Substitutions in a minibinder against Listeria FliE

The target was the flagellar hook-basal body complex protein FliE from Listeria monocytogenes serovar 1/2a.

Target sequence: MAIESINAASVLPKVTLGETAKTDNAAGAGNTFTQMLDSMSDTQSNAQTSVSNLLTTGEGNASDVLIQMKKAESEMKTAAVIRDNVIESYKQLLNMQV

Starting binder sequence: SNELSDEELIEFIKEVIKVLKNIIKYLKKNKGPGTKKKIKFSIKIAKSAIKYLKKKPGQEELIEKLEEIIEELESL

Backbone model:
């Protein structure tokens, strides 16, 4: 039971998101969303740079660069799922007030 | 890290095409914040691959696939 909605978010993520977003124990849904956006931007930029370097120089580890690309793809898909679940939960809370 | 052969880089590009097609499928269904950046990221990767392939004989099929990917991304 939470005194503040912040604690309710902690309880809800622990039950639902703990299996998928259990990395740094970050709290606060707003900060988590911002951190996902920043992480996605870094991952995409790293993958783009790694692909470009591999193709320009012909040097490097193609498997590692491919893994970076697949990580960027996977993060796109995971962030969308988390975002949709958070939005749906919030809409359910708002609808219950009426 | 060692210098990669043309065969290895071409196989890498084939895998990149698979990833780009998956990204396009996702972007068609899930537009939102950051979609423009994801499109630009994908186009830059496809263009880098085309630039490499144009220096290699016999790669017109892969170039065409990548050009179709870019056209599809630009239509989003």
């Amino acid at each position: 039971m939470a005194i503040e909605s912040i604690n309710a978010a902690s309880v809800l993520p622990k039950v639902t998101l703990g299996e998928t977003a259990k990395t740094d124990n970050a709290a606060g849904a707003g900060n988590t969303f911002t951190q996902m956006l920043d992480s996605m931007s870094d991952t995409q930029s790293n993958a783009q740079t790694s692909v470009s370097n591999l193709l320009t120089t012909g040097e490097g580890n193609a498997s590692d660069v491919l893994i970076q690309m697949k990580k960027a793809e996977s993060e796109m898909k995971t962030a969308a799922v988390i975002r949709d679940n958070v939005i749906e939960s919030y809409k359910q809370l708002l609808n219950m007030q009426v | 890290s060692n210098e990669l052969s043309d065969e290895e880089l071409i196989e890498f590009i084939k895998e990149v095409i698979k990833v780009l097609k998956n990204i396009i499928k996702y972007l068609k269904k899930n537009k939102g914040p950051g979609t423009k950046k994801k499109i630009k990221f994908s186009i830059k990767i496809a263009k880098s691959a085309i630039k490499y392939l144009k220096k290699k004989p016999g790669q017109e099929e892969l170039i065409e696939k990548l050009e179709e990917i870019i056209e599809e991304l630009e239509s989003l």

All structures and effects on binding described here were computed by a prediction model, and none was measured at the bench.

The first design changed Val19 to Ile in helix 1 of the starting binder, which could not be placed reliably on the target. The substitution was predicted to improve binding, and this design became the parent. Ile19 lay against target Met69 and Lys70, where its extra carbon probably gave a fuller nonpolar fit.

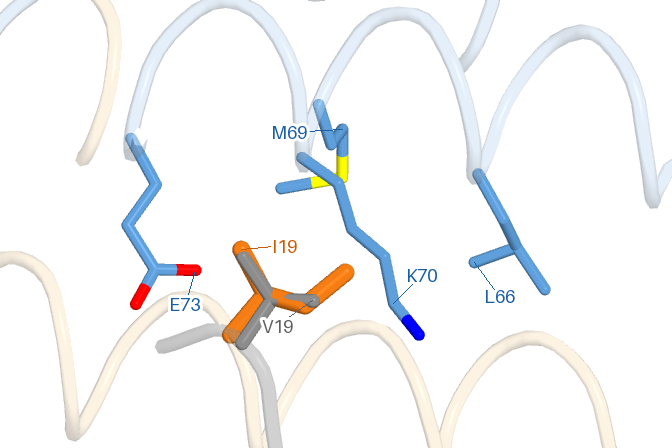
Val19 to Ile near target Met69 and Lys70, with the old side chain in gray, the new one in orange and target residues in blue. These views use one predicted model apiece and draw its polar contacts as dashes; the description keeps to bonds found in a majority of the models.

The next design combined Asn2 to Asp, Leu4 to Glu and Phe41 to Asn. In the binder's opening loop, Asn2 and Leu4 had made backbone hydrogen bonds with target Gly60 and Gly58, and Leu4 had touched target Leu54. Phe41, in helix 2, had rested on target Gln44. Predicted binding was stronger, and all three were carried forward. Both loop positions lost steady contact, while Asn41 met target Gln44 and Gln48 and hydrogen-bonded to Ser45. A better match to this polar patch may have outweighed the losses.

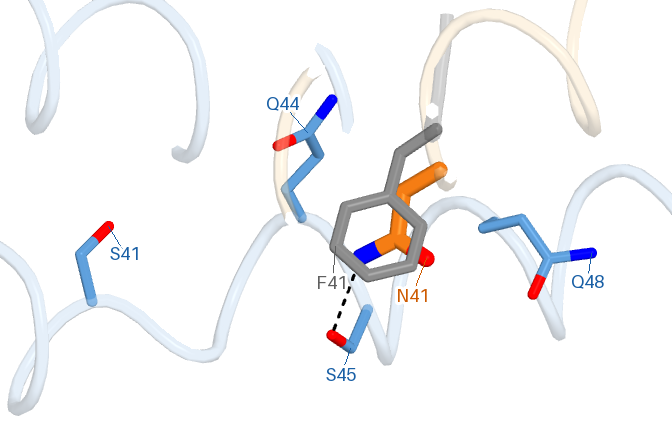
Phe41 to Asn beside target Gln44, Ser45 and Gln48.

Ile23 to Arg, Asn30 to Ile and Ile45 to His came together. In helix 1, Ile23 had contacted target Glu73 and Met76, and Asn30 target Ala80 and Arg83. In helix 2, Ile45 had touched target Gln48, Val51 and Met69. The set was predicted to impair binding severely and was dropped. No reliable binding arrangement remained. Putting polar groups in place of the two interface isoleucines was a likely cause, though neither change was tested alone.

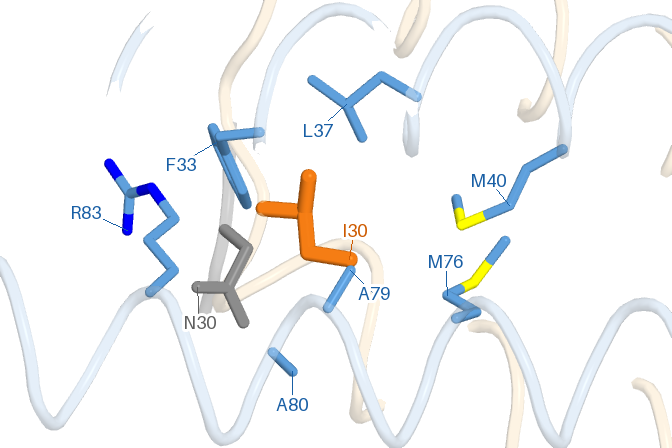
Asn30 to Ile with target Met76, Ala79, Ala80 and Arg83.

Glu3 to Phe altered a loop residue that had no consistent contact with the target. It was predicted to boost binding and was kept. Phe3 settled against target Asn61, and binder Lys38 gained contact with target Ser41. The ring may have offered a packing surface while removing a negative charge from the neighborhood of target Glu59.

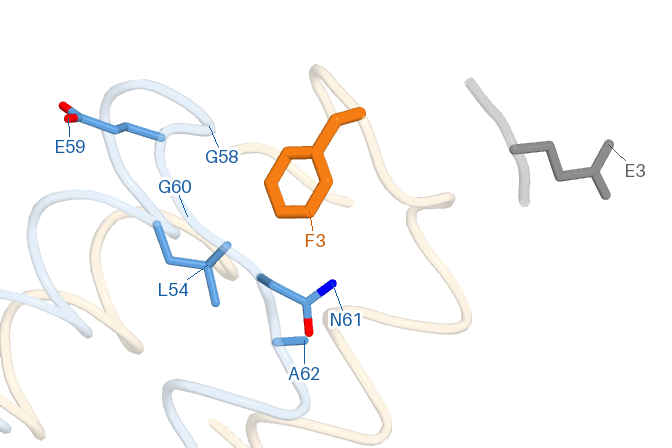
Glu3 to Phe near target Glu59 and Asn61, with the old binder overlaid on the new pose.

Asn41 to Phe replaced a side chain that had hydrogen-bonded to target Gln44 and Ser45 and touched Gln48. This was a far poorer predicted binder, so Asn41 stayed. The ring reached the same residues without the hydrogen bonds, and several helix 1 contacts shifted. It probably covered polar groups while offering them no partner in place of water.

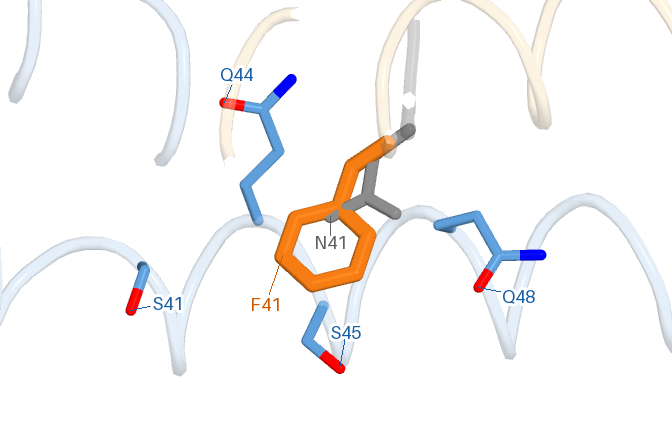
Asn41 to Phe among target Gln44, Ser45 and Gln48.

Pro33 to Lys fell near the start of helix 2, where the proline had only grazed target Thr34 and Asp38. Predicted binding was weaker, and the parent was retained. Lys33 found no lasting partner, and the distant binder Phe12 lost contact with target Val51 and Leu55. The rigid proline may have helped set the angle between the binder's helices.

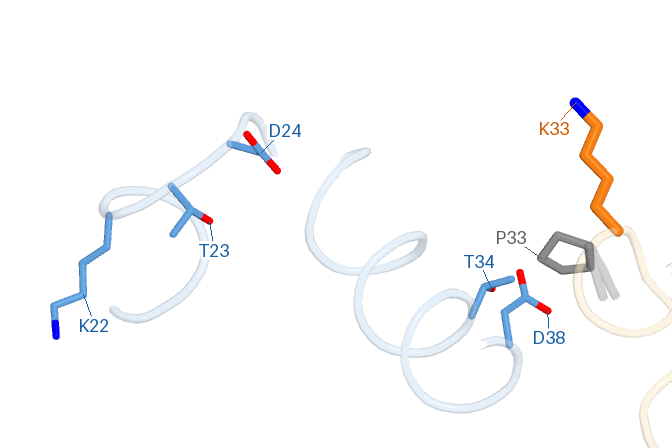
Pro33 to Lys with target Thr34 and Asp38.

Another design joined Phe3 to Thr, Glu4 to Ser and Asn22 to Arg. Phe3 had touched target Asn61, Glu4 had hydrogen-bonded to the backbone of target Ala62, and Asn22, in helix 1, to target Glu73. The combination was predicted to diminish binding and was set aside. The smaller loop residues only brushed the target. Arg22 formed a salt bridge with target Glu73 but also approached the positive Lys77. Either a looser loop or that repulsion could have been responsible.

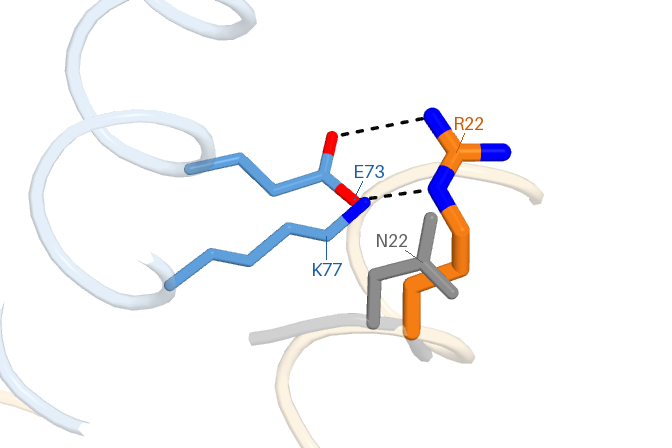
Asn22 to Arg beside target Glu73 and Lys77.

Asp2 to Asn, Glu4 to Leu and Asn30 to Leu followed. Asp2 had skimmed target Gly58, Glu4 had bonded to target Ala62, and Asn30 had rested on target Ala80 and Arg83. Together they were predicted to be advantageous, giving a new parent. Asn2 and Leu4 restored the backbone hydrogen bonds with target Gly60 and Gly58, along with the contact on Leu54. Leu30 added target Ala79, and helix 1 gained contacts with target Leu55 and Met69. Both loop pairing and nonpolar packing plausibly contributed, but their shares could not be separated.

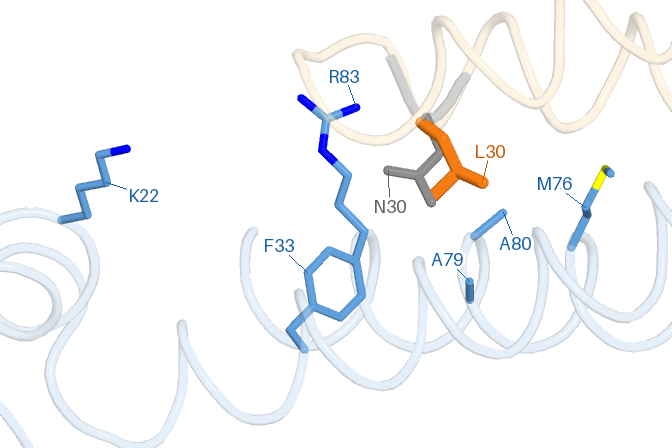
Asn30 to Leu near target Ala79, Ala80 and Arg83.

Ile19 to Trp, Ile23 to Lys and Lys29 to Glu all lay in helix 1. Between them, the isoleucines had covered target Met69, Lys70, Glu73 and Met76, while Lys29 had touched target Ala80 and bonded through its backbone to Arg83. Predicted binding was about the same, and the parent stood. Trp19 stayed on target Met69, hydrogen-bonded to its backbone, and reached Ala47, Gln48 and Val51. Lys23 kept only target Met76, and Glu29 sat near the like-charged target Asp84. Gains from the large ring may have offset costs at the other positions.

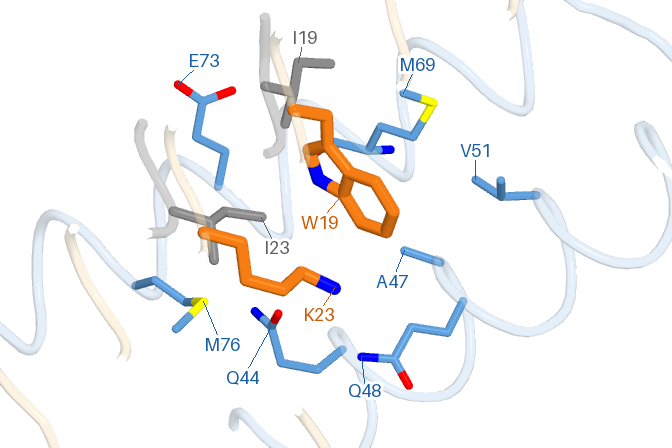
Ile19 to Trp and Ile23 to Lys with target Val51, Met69, Glu73 and Met76.

Lys37 to Tyr changed a helix 2 residue that had leaned on target Ser41. It was predicted to be tolerated, without benefit, and was not adopted. Tyr37 made only glancing contact with that serine, suggesting a peripheral position with little for a ring to rest on.

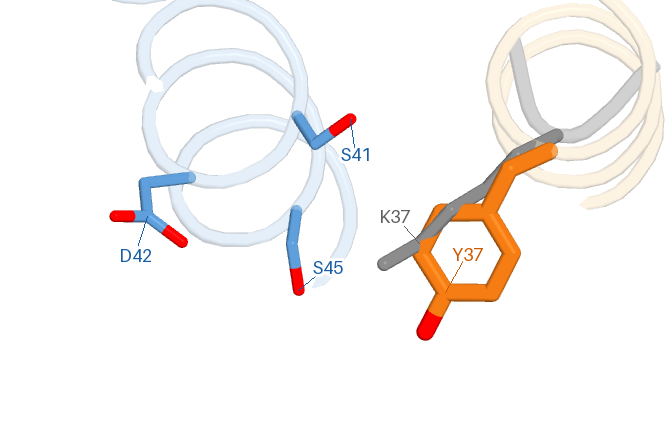
Lys37 to Tyr near target Ser41, Asp42 and Ser45.

Its neighbor was changed next, Lys38 to Leu. The lysine had lain against target Met40 and Met76 and hydrogen-bonded to target Ser41 and the Leu37 backbone. The design was a better predicted binder and became the parent. Leu38 gave up those side-chain bonds but packed against both methionines and target Ser41, keeping a backbone hydrogen bond to target Gln44. This largely nonpolar site probably suited leucine because no charge had to be drawn out of water.

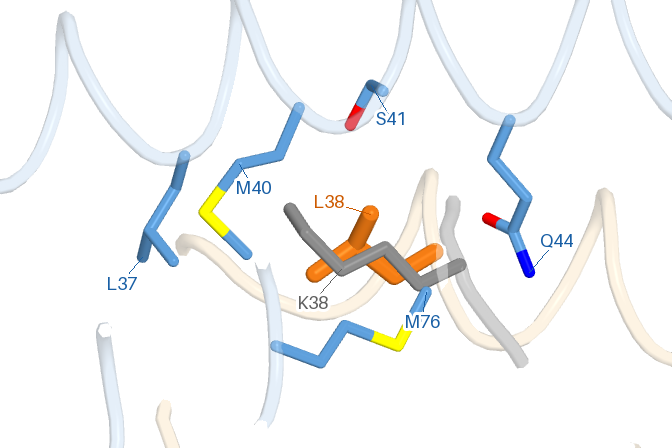
Lys38 to Leu among target Met40, Ser41 and Met76.

Further along helix 2, Tyr52 to Leu replaced a ring that had rested on target Leu55. The substitution was predicted to be damaging, and Tyr52 remained. Leu52 still touched that leucine, but binder Leu9, Leu30 and Ile45 lost contact with target Leu55, Met76 and Val51, respectively. The larger tyrosine may have helped seat both helices.

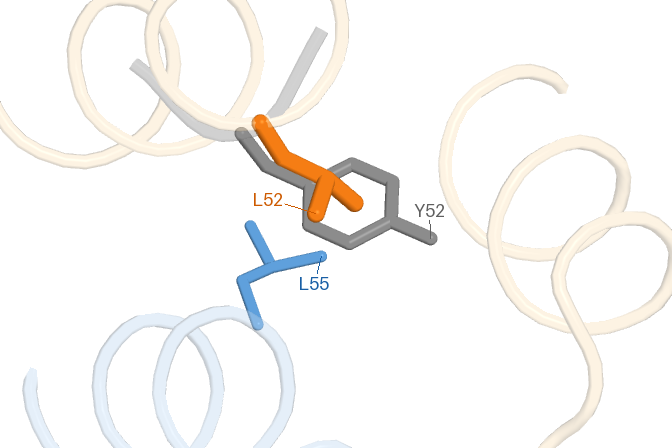
Tyr52 to Leu beside target Leu55.

Phe12 to Met, Glu15 to Val and Ser48 to Lys formed one design. In helix 1, Phe12 had nestled among target Val51, Leu54, Leu55, Ala62, Val65 and Leu66, the last of which Glu15 also touched. Ser48, in helix 2, had scarcely reached the target. Predicted binding was essentially unchanged, and none was kept. Met12 held all the ring's partners except target Val51, and Val15 stayed on target Leu66. Lys48 hydrogen-bonded to target Ser52 and touched Leu55. Methionine may have filled the hydrophobic site adequately, or the other substitutions may have masked a loss.

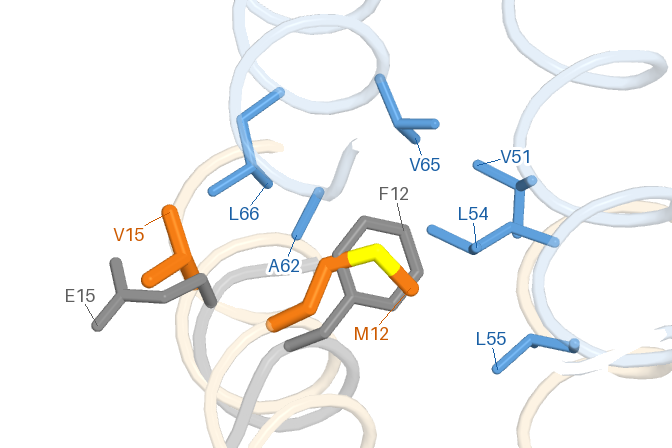
Phe12 to Met and Glu15 to Val with target Val51, Leu54, Leu55 and Leu66.

Lys29 to Tyr removed a side chain that had lain on target Ala80. The effect on predicted binding was neutral, leaving the parent in place. Tyr29 lost that contact but preserved the backbone hydrogen bond to target Arg83, which presumably required no particular side chain.

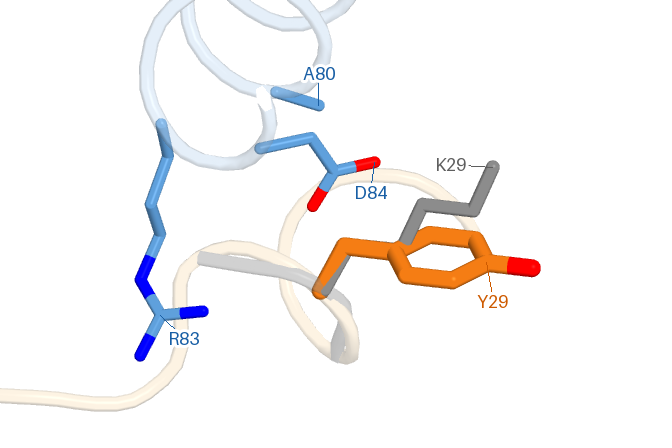
Lys29 to Tyr near target Ala80, Arg83 and Asp84.

Lys29 to Arg started from the same contacts with target Ala80 and Arg83. It was predicted to bind about as well as the parent and was not carried forward. Arg29 kept both and added a salt bridge with target Asp84. Competition from water may have left that charge pair worth little.

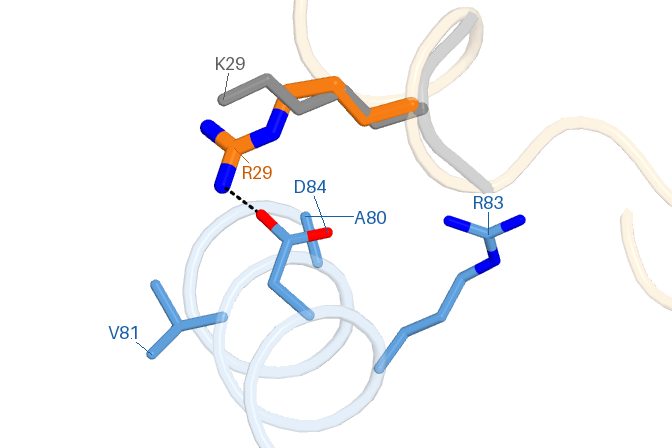
Lys29 to Arg near target Ala80, Arg83 and Asp84.

The best design overall was the parent established by Lys38 to Leu, which also differed from the start by Glu3 to Phe, Val19 to Ile, Asn30 to Leu and Phe41 to Asn. It was a far better predicted binder than the starting sequence, with a confidently modelled interface.

Its sequence: SNFLSDEELIEFIKEVIKILKNIIKYLKKLKGPGTKKLIKNSIKIAKSAIKYLKKKPGQEELIEKLEEIIEELESL

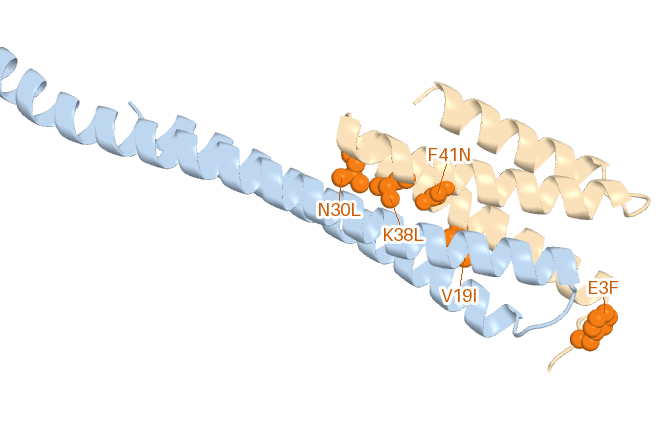
The whole final complex, with the target in pale blue, the binder in pale orange and side chains that differ from the start as orange spheres.

Against FliE, the predictions favored a long hydrophobic face across both binder helices. Phe12 and Tyr52 covered the patch around target Leu55, Ile19 and Ile45 met target Met69, and Ile23, Leu30 and Leu38 gathered around target Met76. Single substitutions supported isoleucine over valine at binder position 19, leucine over lysine at 38 and tyrosine over leucine at 52. Where the target turned polar, at Gln44 and Ser45, asparagine was strongly preferred to phenylalanine at binder position 41. The favored loop carried Phe3, with Asn2 and Leu4 pairing backbone to backbone with target Gly60 and Gly58.

The predictions argued against a nonpolar ring at position 41 and against lysine in place of Pro33. On the less direct evidence of combined substitutions, they also disfavored making positions 23 and 45 polar together, and small polar residues at 3 and 4 alongside Arg22. The substitutions tried at binder positions 29 and 37 brought no predicted gain, even when one added a salt bridge.